Interviewer: What surface does this 68-residue minibinder cover?

Designer: A mostly helical patch on a vertebrate dynein heavy chain, from its ATP-binding motor region, where greasy side chains sit beside charged ones. All structures and binding changes here are computed from predicted interfaces, not measured.

Interviewer: The target sequence is: MRCTVRKEIQEAVAAYEDKPRDQWLFDYPAQVGLTGCQVWWATDVGIAFERVEQGFETALKDYNRKQITQLNSLIHMLLGDLTPRDRQKIMTVCTIDVHARDVVAGLISQKVTTGQAFAWLSQLRHRWDDKSRHCYINICDAQFQFSYEYLGNTNRLVITPLTDRYTHTVHGLHTFLKIWHW

The starting binder is: GDDDDEEEEMAIQAAVLLDLLNDQMRENGDDGDDEIKDLAKQIEHADDKDELEAIFDEALEALRKALS

Computed backbone of the complex, before any changes:
């Protein structure tokens, strides 16, 4: 089971740039797709920071606009004719993408211009390593190897050691409701 | 249990949908604060997954209207 998920993550990461997003999202189980999205989020933010260093001062804003466009595309899929299973998968991706957009918007607001800033290094950042053929997760100066627990072919968020951190961070349901309760 | 996990996931998804609705209403210049507050309160007080699904569907319809 772990080898199958690991292989699918490798395939999803490799195919991300070459497939239309609406095809790519439905080619893989939700866990695999979410992991691929997280790998490419960290990669794309890193590329944006490299472009800032090269003098492209708006690179992070440009990437944030791409995030907004991708999220709007997910919203339009959500409003279309989806089976309940596919709607759940799209909402799972929306959950991750809203957080990803807001993190980048925060970096822009704080005028962060380097990938070495704590505001970025403190995020869980997935990376696929071609040599070891493993997914690693970095936070500050720590690195963890991704757990490839078999979760079946489901469109649900699933609990892993790192999903617990996302649930706690995105567990802002309580914080979100506090904001709206004033 | 499994039911608790499904309820928590549904609540998170409903809250994310409210965030999307709030974004769209602000972009439109609509004053949606009361609607958003009402839906958020319903999520907080929902008793089971069926209530959360109903809240989700209401929020989705509101989002559809905001985009139309």
């Amino acid at each position: 089971m772990r080898c199958t998920v690991r292989k699918e993550i490798q395939e999803a990461v490799a195919a991300y740039e070459d497939k239309p997003r609406d095809q790519w999202l439905f080619d893989y189980p939700a866990q695999v797709g979410l992991t691929g999205c997280q790998v490419w989020w960290a990669t794309d933010v890193g590329i944006a920071f490299e472009r800032v260093e090269q003098g492209f001062e708006t690179a992070l804003k440009d990437y944030n606009r791409k995030q907004i466009t991708q999220l709007n595309s997910l919203i339009h899929m959500l409003l279309g004719d989806l089976t309940p299973r596919d709607r759940q998968k799209i909402m799972t991706v929306c959950t991750i993408d809203v957080h990803a957009r807001d993190v980048v918007a925060g970096l822009i607001s704080q005028k962060v211009t380097t990938g070495q800033a704590f505001a970025w290094l403190s995020q869980l950042r997935h990376r696929w390593d071609d040599k070891s053929r493993h997914c690693y997760i970095n936070i500050c100066d720590a690195q963890f190897q991704f757990s490839y627990e078999y979760l079946g072919n489901t469109n649900r968020l699933v609990i892993t050691p790192l999903t617990d951190r996302y649930t706690h961070t995105v567990h802002g349901l309580h914080t979100f409701l506090k904001i709206w309760h004033w | 249990g499994d039911d608790d996990d499904e309820e928590e996931e549904m609540a998170i998804q409903a809250a994310v949908l409210l965030d999307l609705l709030n974004d769209q209403m602000r972009e439109n210049g609509d004053d949606g604060d009361d609607e958003i507050k009402d839906l958020a309160k319903q999520i907080e007080h929902a008793d089971d997954k069926d209530e959360l699904e109903a809240i989700f569907d209401e929020a989705l319809e509101a989002l559809r209207k905001a985009l139309s």

How do they meet?

Designer: On binder helix 1, Gln13, Val16 and Leu20 lie along target Met91, Thr95, Val98, Leu71 and Ile75, while Asp19 and Asp23 pair with target Arg101. Helix 3 reaches target Leu78, Leu79 and Arg87. Each step edits the best design so far, the template.

Interviewer: Does I12K+D33W weaken or strengthen binding?

Designer: It weakens predicted binding. In helix 1, Ile12 grazes target Thr95, and lysine adds only a brush with Asn155. Trp33, in helix 2, just reaches target Trp180, and the binder shifts. Neither gains a substantial contact, and the template stays.

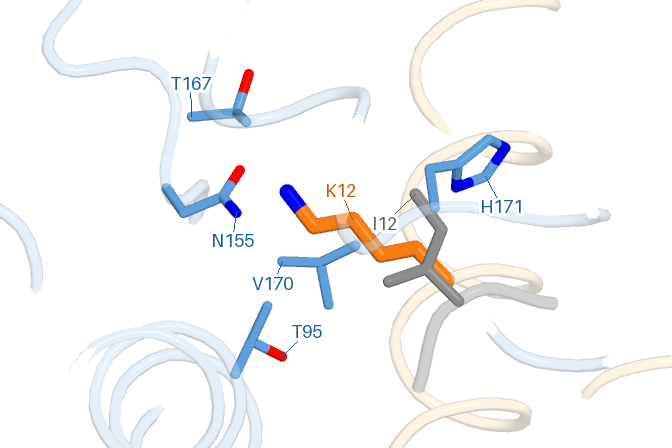
I12K near target Thr95 and Asn155, with the old side chain gray, the new one orange and target residues blue. Dashes in these pictures mark polar contacts in a single prediction; the text goes by what most predictions agree on, which may be fewer bonds.

Interviewer: With Q13H+L63I, does the binder become less sticky?

Designer: No, it is predicted to be stickier, and this becomes the template. His13 keeps glutamine's contact with target Met91 but loses the hydrogen bond to Thr92. In helix 3, Ile63 skims target Ile75 as leucine does. The contacts don't explain the gain, and neither edit can claim it alone.

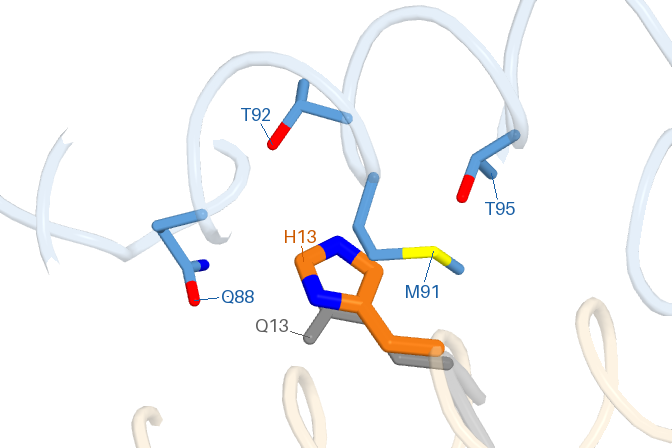
Q13H beside target Gln88, Met91, Thr92 and Thr95.

Interviewer: Any binding penalty from Q24K?

Designer: None predicted, and no bonus either. Gln24 has no lasting partner, whereas lysine hydrogen-bonds to target Asn72, and binder Glu9 gains a salt bridge to Arg156. Exposed polar contacts compete with water, which may be why they add so little. The edit is dropped.

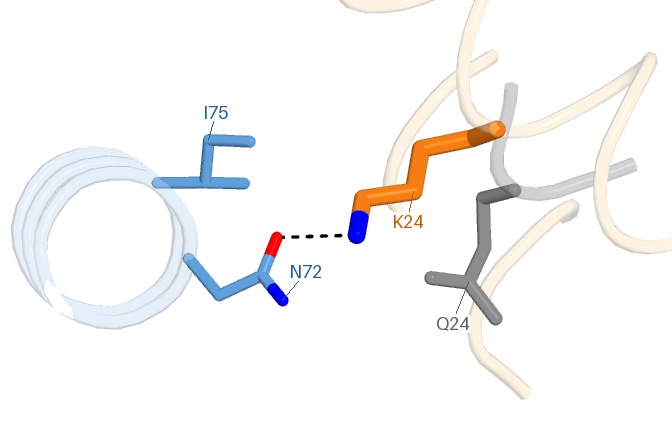
Q24K with target Asn72 and Ile75.

Interviewer: Does I12V+L20Y+A40K+E53M weaken or strengthen binding?

Designer: The model has it weakening greatly. Tyr20 meets the same target residues as leucine, Leu71, Ile75 and Val98, but its larger ring may crowd them. Val12 moves from Thr95 to Thr175, Lys40 loses alanine's slight touch on Trp180, and position 53 still has no partner. The binder shifts and gains some packing around Gln88, Met91 and Thr92, but its Val16, Asp23 and Leu60 lose their respective contacts with Met91, Arg101 and Leu79.

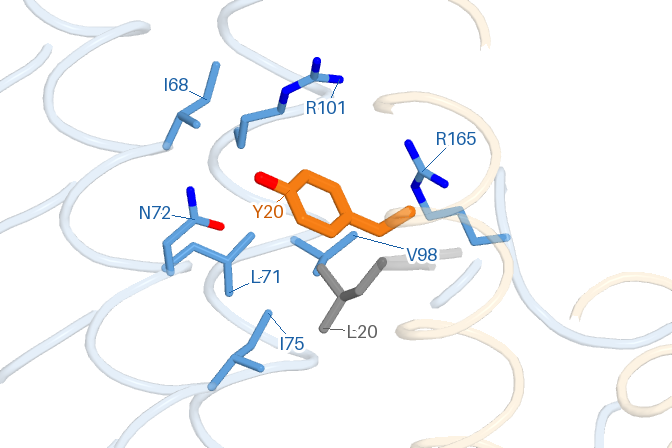
L20Y among target Leu71, Ile75 and Val98, with the old binder laid onto the new pose.

Interviewer: Is the binder less sticky with I12V+D57I?

Designer: Yes, far less by prediction, with no reliable placement on the target. Asp57 in helix 3 forms a salt bridge with target Arg87, which isoleucine cannot do. That is a plausible cause, though shortening Ile12 may contribute.

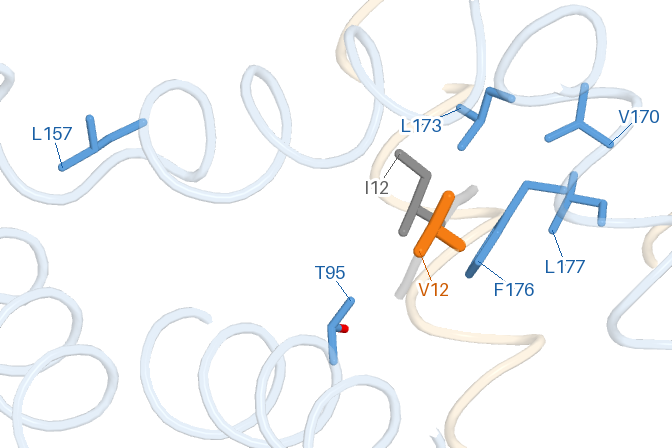
I12V with target Thr95, Leu173 and Phe176.

Interviewer: Any penalty from D19F+K37R+E53Q+L67F?

Designer: Yes, a large predicted one, and the docking becomes uncertain. Phe19 cannot keep aspartate's salt bridge to target Arg101, and Phe67 adds bulk where leucine only brushes Ile75, His76 and Leu79. Lys37 and Glu53 have no steady contacts to lose. The blame can't be divided.

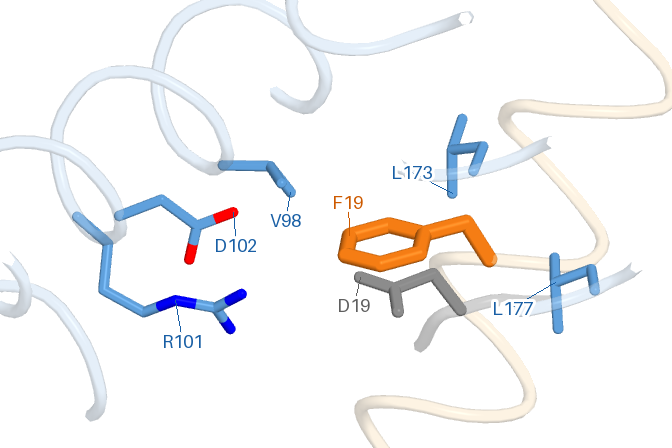
D19F near target Val98, Arg101 and Asp102.

Interviewer: Does E9I+L60R weaken or strengthen binding?

Designer: It weakens it sharply in the model, and the binder moves. Ile9 trades glutamate's hydrogen bond to target Gln88 and contact with Arg156 for packing on Leu157. Leu60 nestles against target Leu78 and Leu79, whereas arginine bonds to the Leu78 backbone and brings positive charge near Arg87. Lost greasy packing and repulsion probably both hurt.

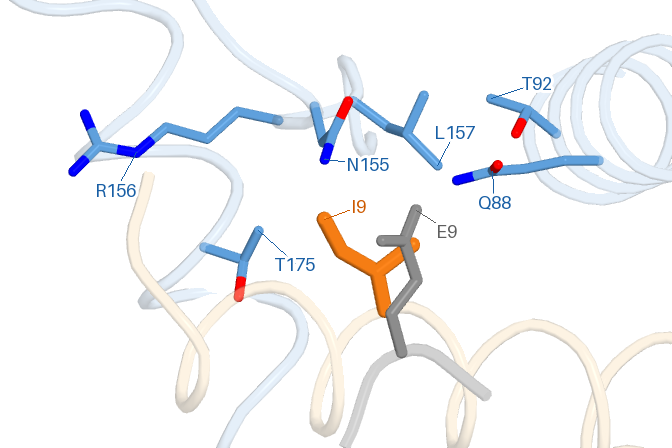
E9I with target Gln88, Arg156 and Leu157.

Interviewer: Does F56V make it less sticky?

Designer: No, about equally sticky, as computed. Phe56 in helix 3 rests on target Arg87 and Met91, and valine keeps only Met91. The binder shifts, and its Val16 leaves Met91. The ring seems dispensable, but the template is unchanged.

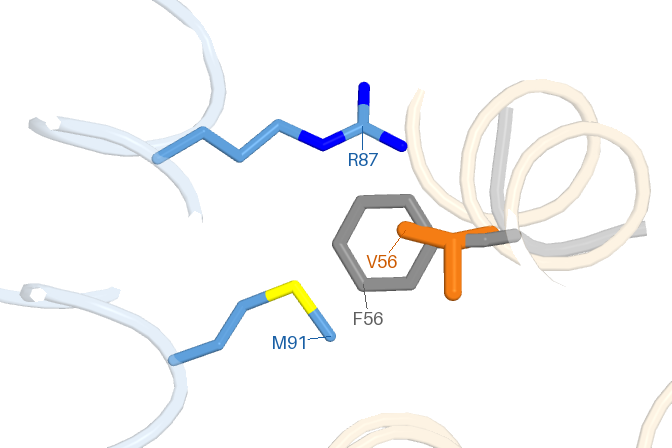
F56V beside target Arg87 and Met91.

Interviewer: Any penalty from V16A?

Designer: None; it's a predicted bonus, and we carry it forward. Valine touches target Met91, Cys94 and Thr95, while alanine sits on Thr95 and Val98. As the binder resettles, its Met10 reaches Met91, and His13 gains packing on Thr92 and a hydrogen bond to Thr95. Binder Leu17 leaves Met91, and Arg64 loses its bond to the Leu79 backbone. The smaller, helix-friendly residue probably lets helix 1 seat better.

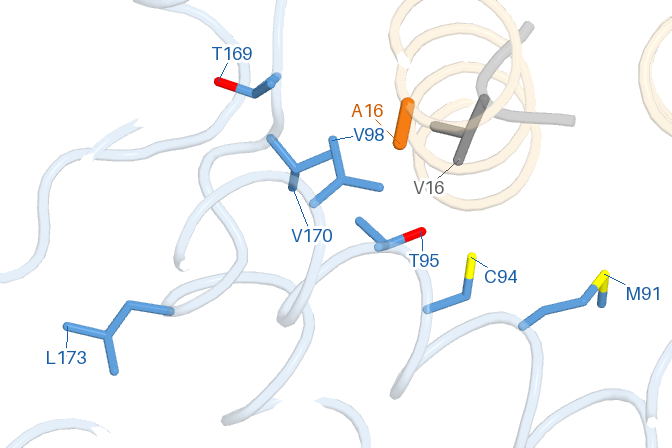
V16A with target Met91, Cys94, Thr95 and Val98.

Interviewer: Does D19K+R26K+L39F+F56Q weaken or strengthen binding?

Designer: It strengthens predicted binding, giving a new template. Asp19 pairs with target Arg101 but sits near the negative Asp102. Lysine reverses that, pairing with Asp102 while close to Arg101, and it keeps Val98 and reaches Trp180. Gln56 retains Met91 and hydrogen-bonds to Arg87, where phenylalanine only packs. Positions 26 and 39 stay off the target. The binder shifts, with Leu17 replacing Met10 on Met91. The new polar contacts may help, but no edit is isolated here.

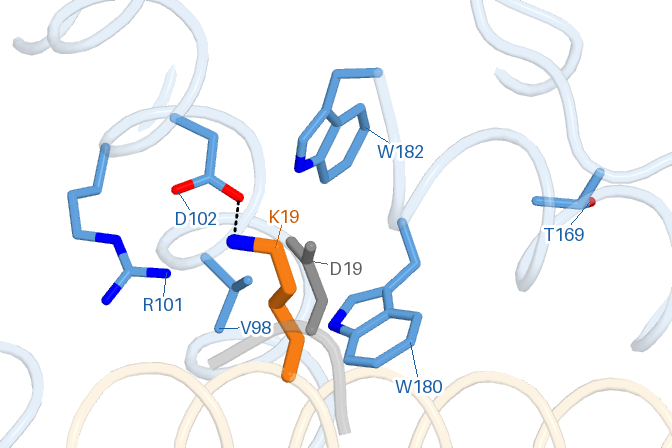
D19K among target Val98, Arg101, Asp102 and Trp180.

Interviewer: With I12H+L60D, is it less sticky?

Designer: Yes, much less, according to the model, which finds no convincing pose. In the template, Ile12 lies against target Phe176, and Leu60 against Ile75, Leu78 and Leu79. Both edits put polar groups on greasy surfaces, and burying aspartate's charge is likely to be especially costly.

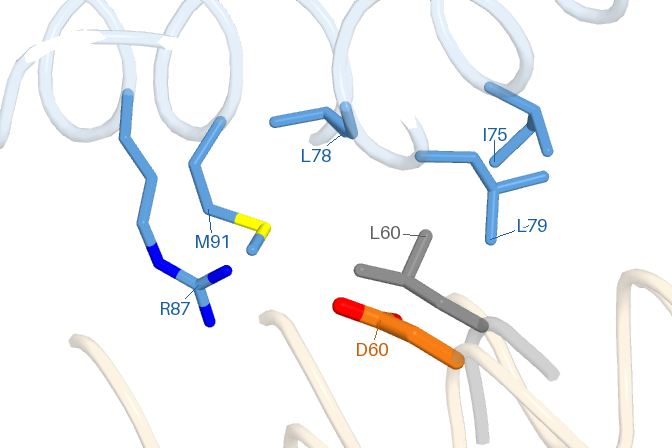
L60D near target Ile75, Leu78 and Leu79, with the variant laid onto the earlier design's pose.

Interviewer: Any penalty from E6Q?

Designer: Neither penalty nor bonus is predicted, so the template stands. Glu6, early in helix 1, leans on target Arg156, and glutamine leans on neighboring Asn155 instead. The charge at this position seems to matter little.

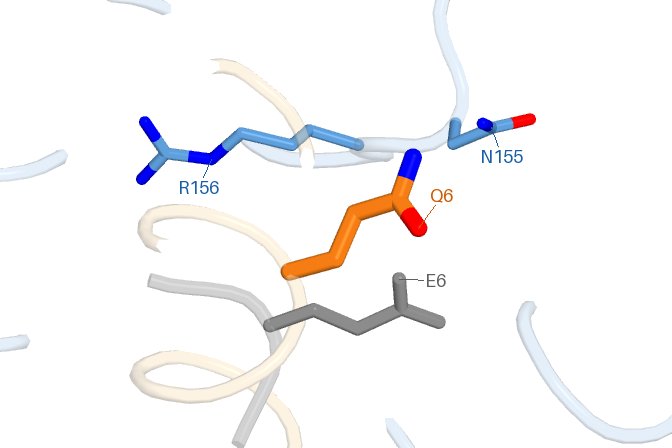
E6Q by target Asn155 and Arg156.

Interviewer: Does I36K weaken or strengthen binding?

Designer: It weakens predicted binding severely. Neither residue at this helix 2 position holds a target contact, though binder Lys19 loses Trp180. That hardly explains so large a drop. Perhaps isoleucine supports the binder's own fold, which a charge would unsettle.

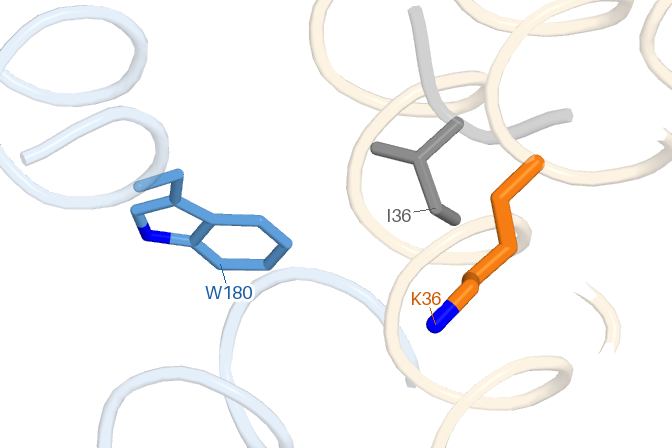
I36K with target Trp180.

Interviewer: Is E6K+E9D+D57L+L60W less sticky?

Designer: Yes, far less in the prediction, with no dependable pose. Lys6 brings positive charge toward target Arg156, and Asp9 shortens the glutamate that reaches Arg156 and the Leu157 backbone. Leu57 cannot form the salt bridge to Arg87, and Trp60 may be too big for leucine's place. Any of these could contribute.

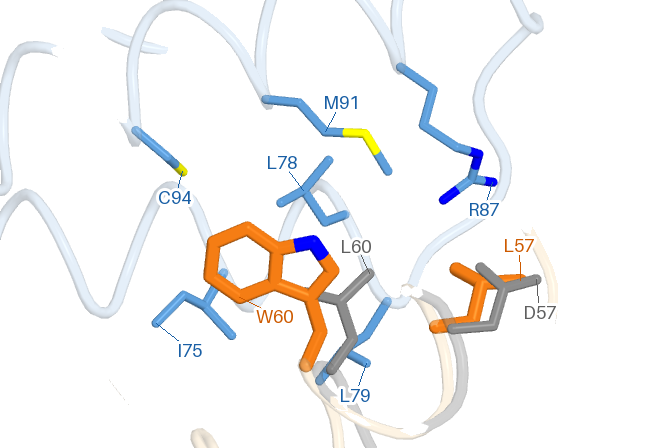
L60W+D57L with target Ile75, Leu78, Leu79 and Arg87.

Interviewer: Any penalty from K19L?

Designer: Yes, a predicted penalty. Leucine keeps target Val98 and finds Leu173, but gives up Trp180 and the Asp102 salt bridge. The binder shifts, its Ile12 gaining Tyr166 and Arg64 regaining the Leu79 backbone, while Leu60 and Ile63 come off Ile75. Lysine's long chain and charged tip appear to serve better than grease alone, even beside Arg101.

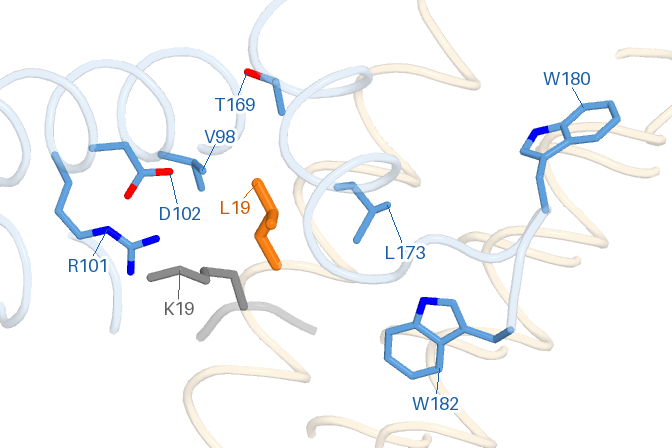
K19L near target Val98, Asp102, Leu173 and Trp180.

Interviewer: Does E6N+E9L+H13N+A16P weaken or strengthen binding?

Designer: It weakens it heavily in the model, leaving the pose unresolved. Asn6 and Leu9 remove the acids facing target Arg156, and Asn13 replaces the ring lying on Met91, Thr92 and Thr95. Proline probably distorts helix 1 just where Ala16 meets Thr95, Val98 and Phe176, though its share can't be separated.

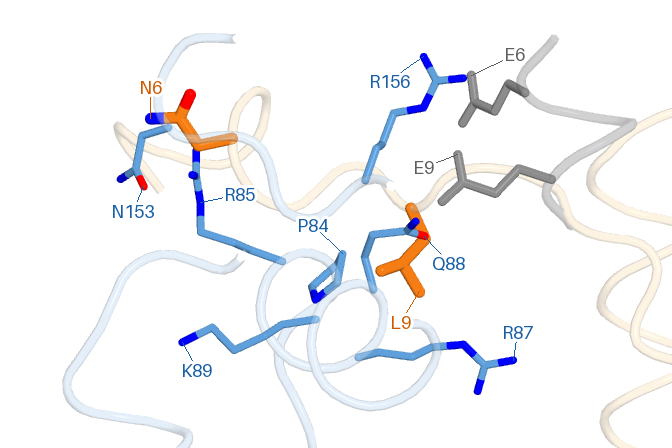
E9L+E6N near target Gln88 and Arg156, with the variant laid onto the earlier design's pose.

Interviewer: Which design comes out best?

Designer: The one carrying Q13H+V16A+D19K+R26K+L39F+F56Q+L63I. It is predicted to bind far better than the start, with a confidently modelled interface.

Its sequence is: GDDDDEEEEMAIHAAALLKLLNDQMKENGDDGDDEIKDFAKQIEHADDKDELEAIQDEALEAIRKALS

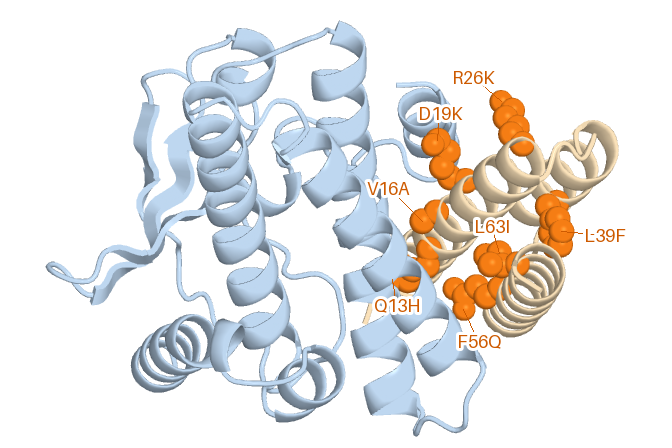
The final complex, with the target pale blue, the binder pale orange and side chains that differ from the start as orange spheres.

Interviewer: So what does this target want from a binder?

Designer: The predictions favor a closely seated helix 1, with small Ala16 against target Thr95 and Val98, His13 over Met91 and Thr95, and Ile12 on Phe176. They favor medium, greasy side chains at binder positions 20 and 60, covering the patch from target Leu71 to Leu79. Around those, the best design matches charges: binder Glu9 to target Arg156, Lys19 to Asp102, Asp23 to Arg101 and Asp57 to Arg87. Gln56 also bonds to Arg87, though that position tolerates variety.

Single edits argue against leucine at 19 and lysine at 36, even though 36 lies off the interface. Combined edits suggest, less firmly, avoiding charge or bulk at 60, tyrosine at 20, proline at 16, replacing Ile12, and losing Glu9 or Asp57.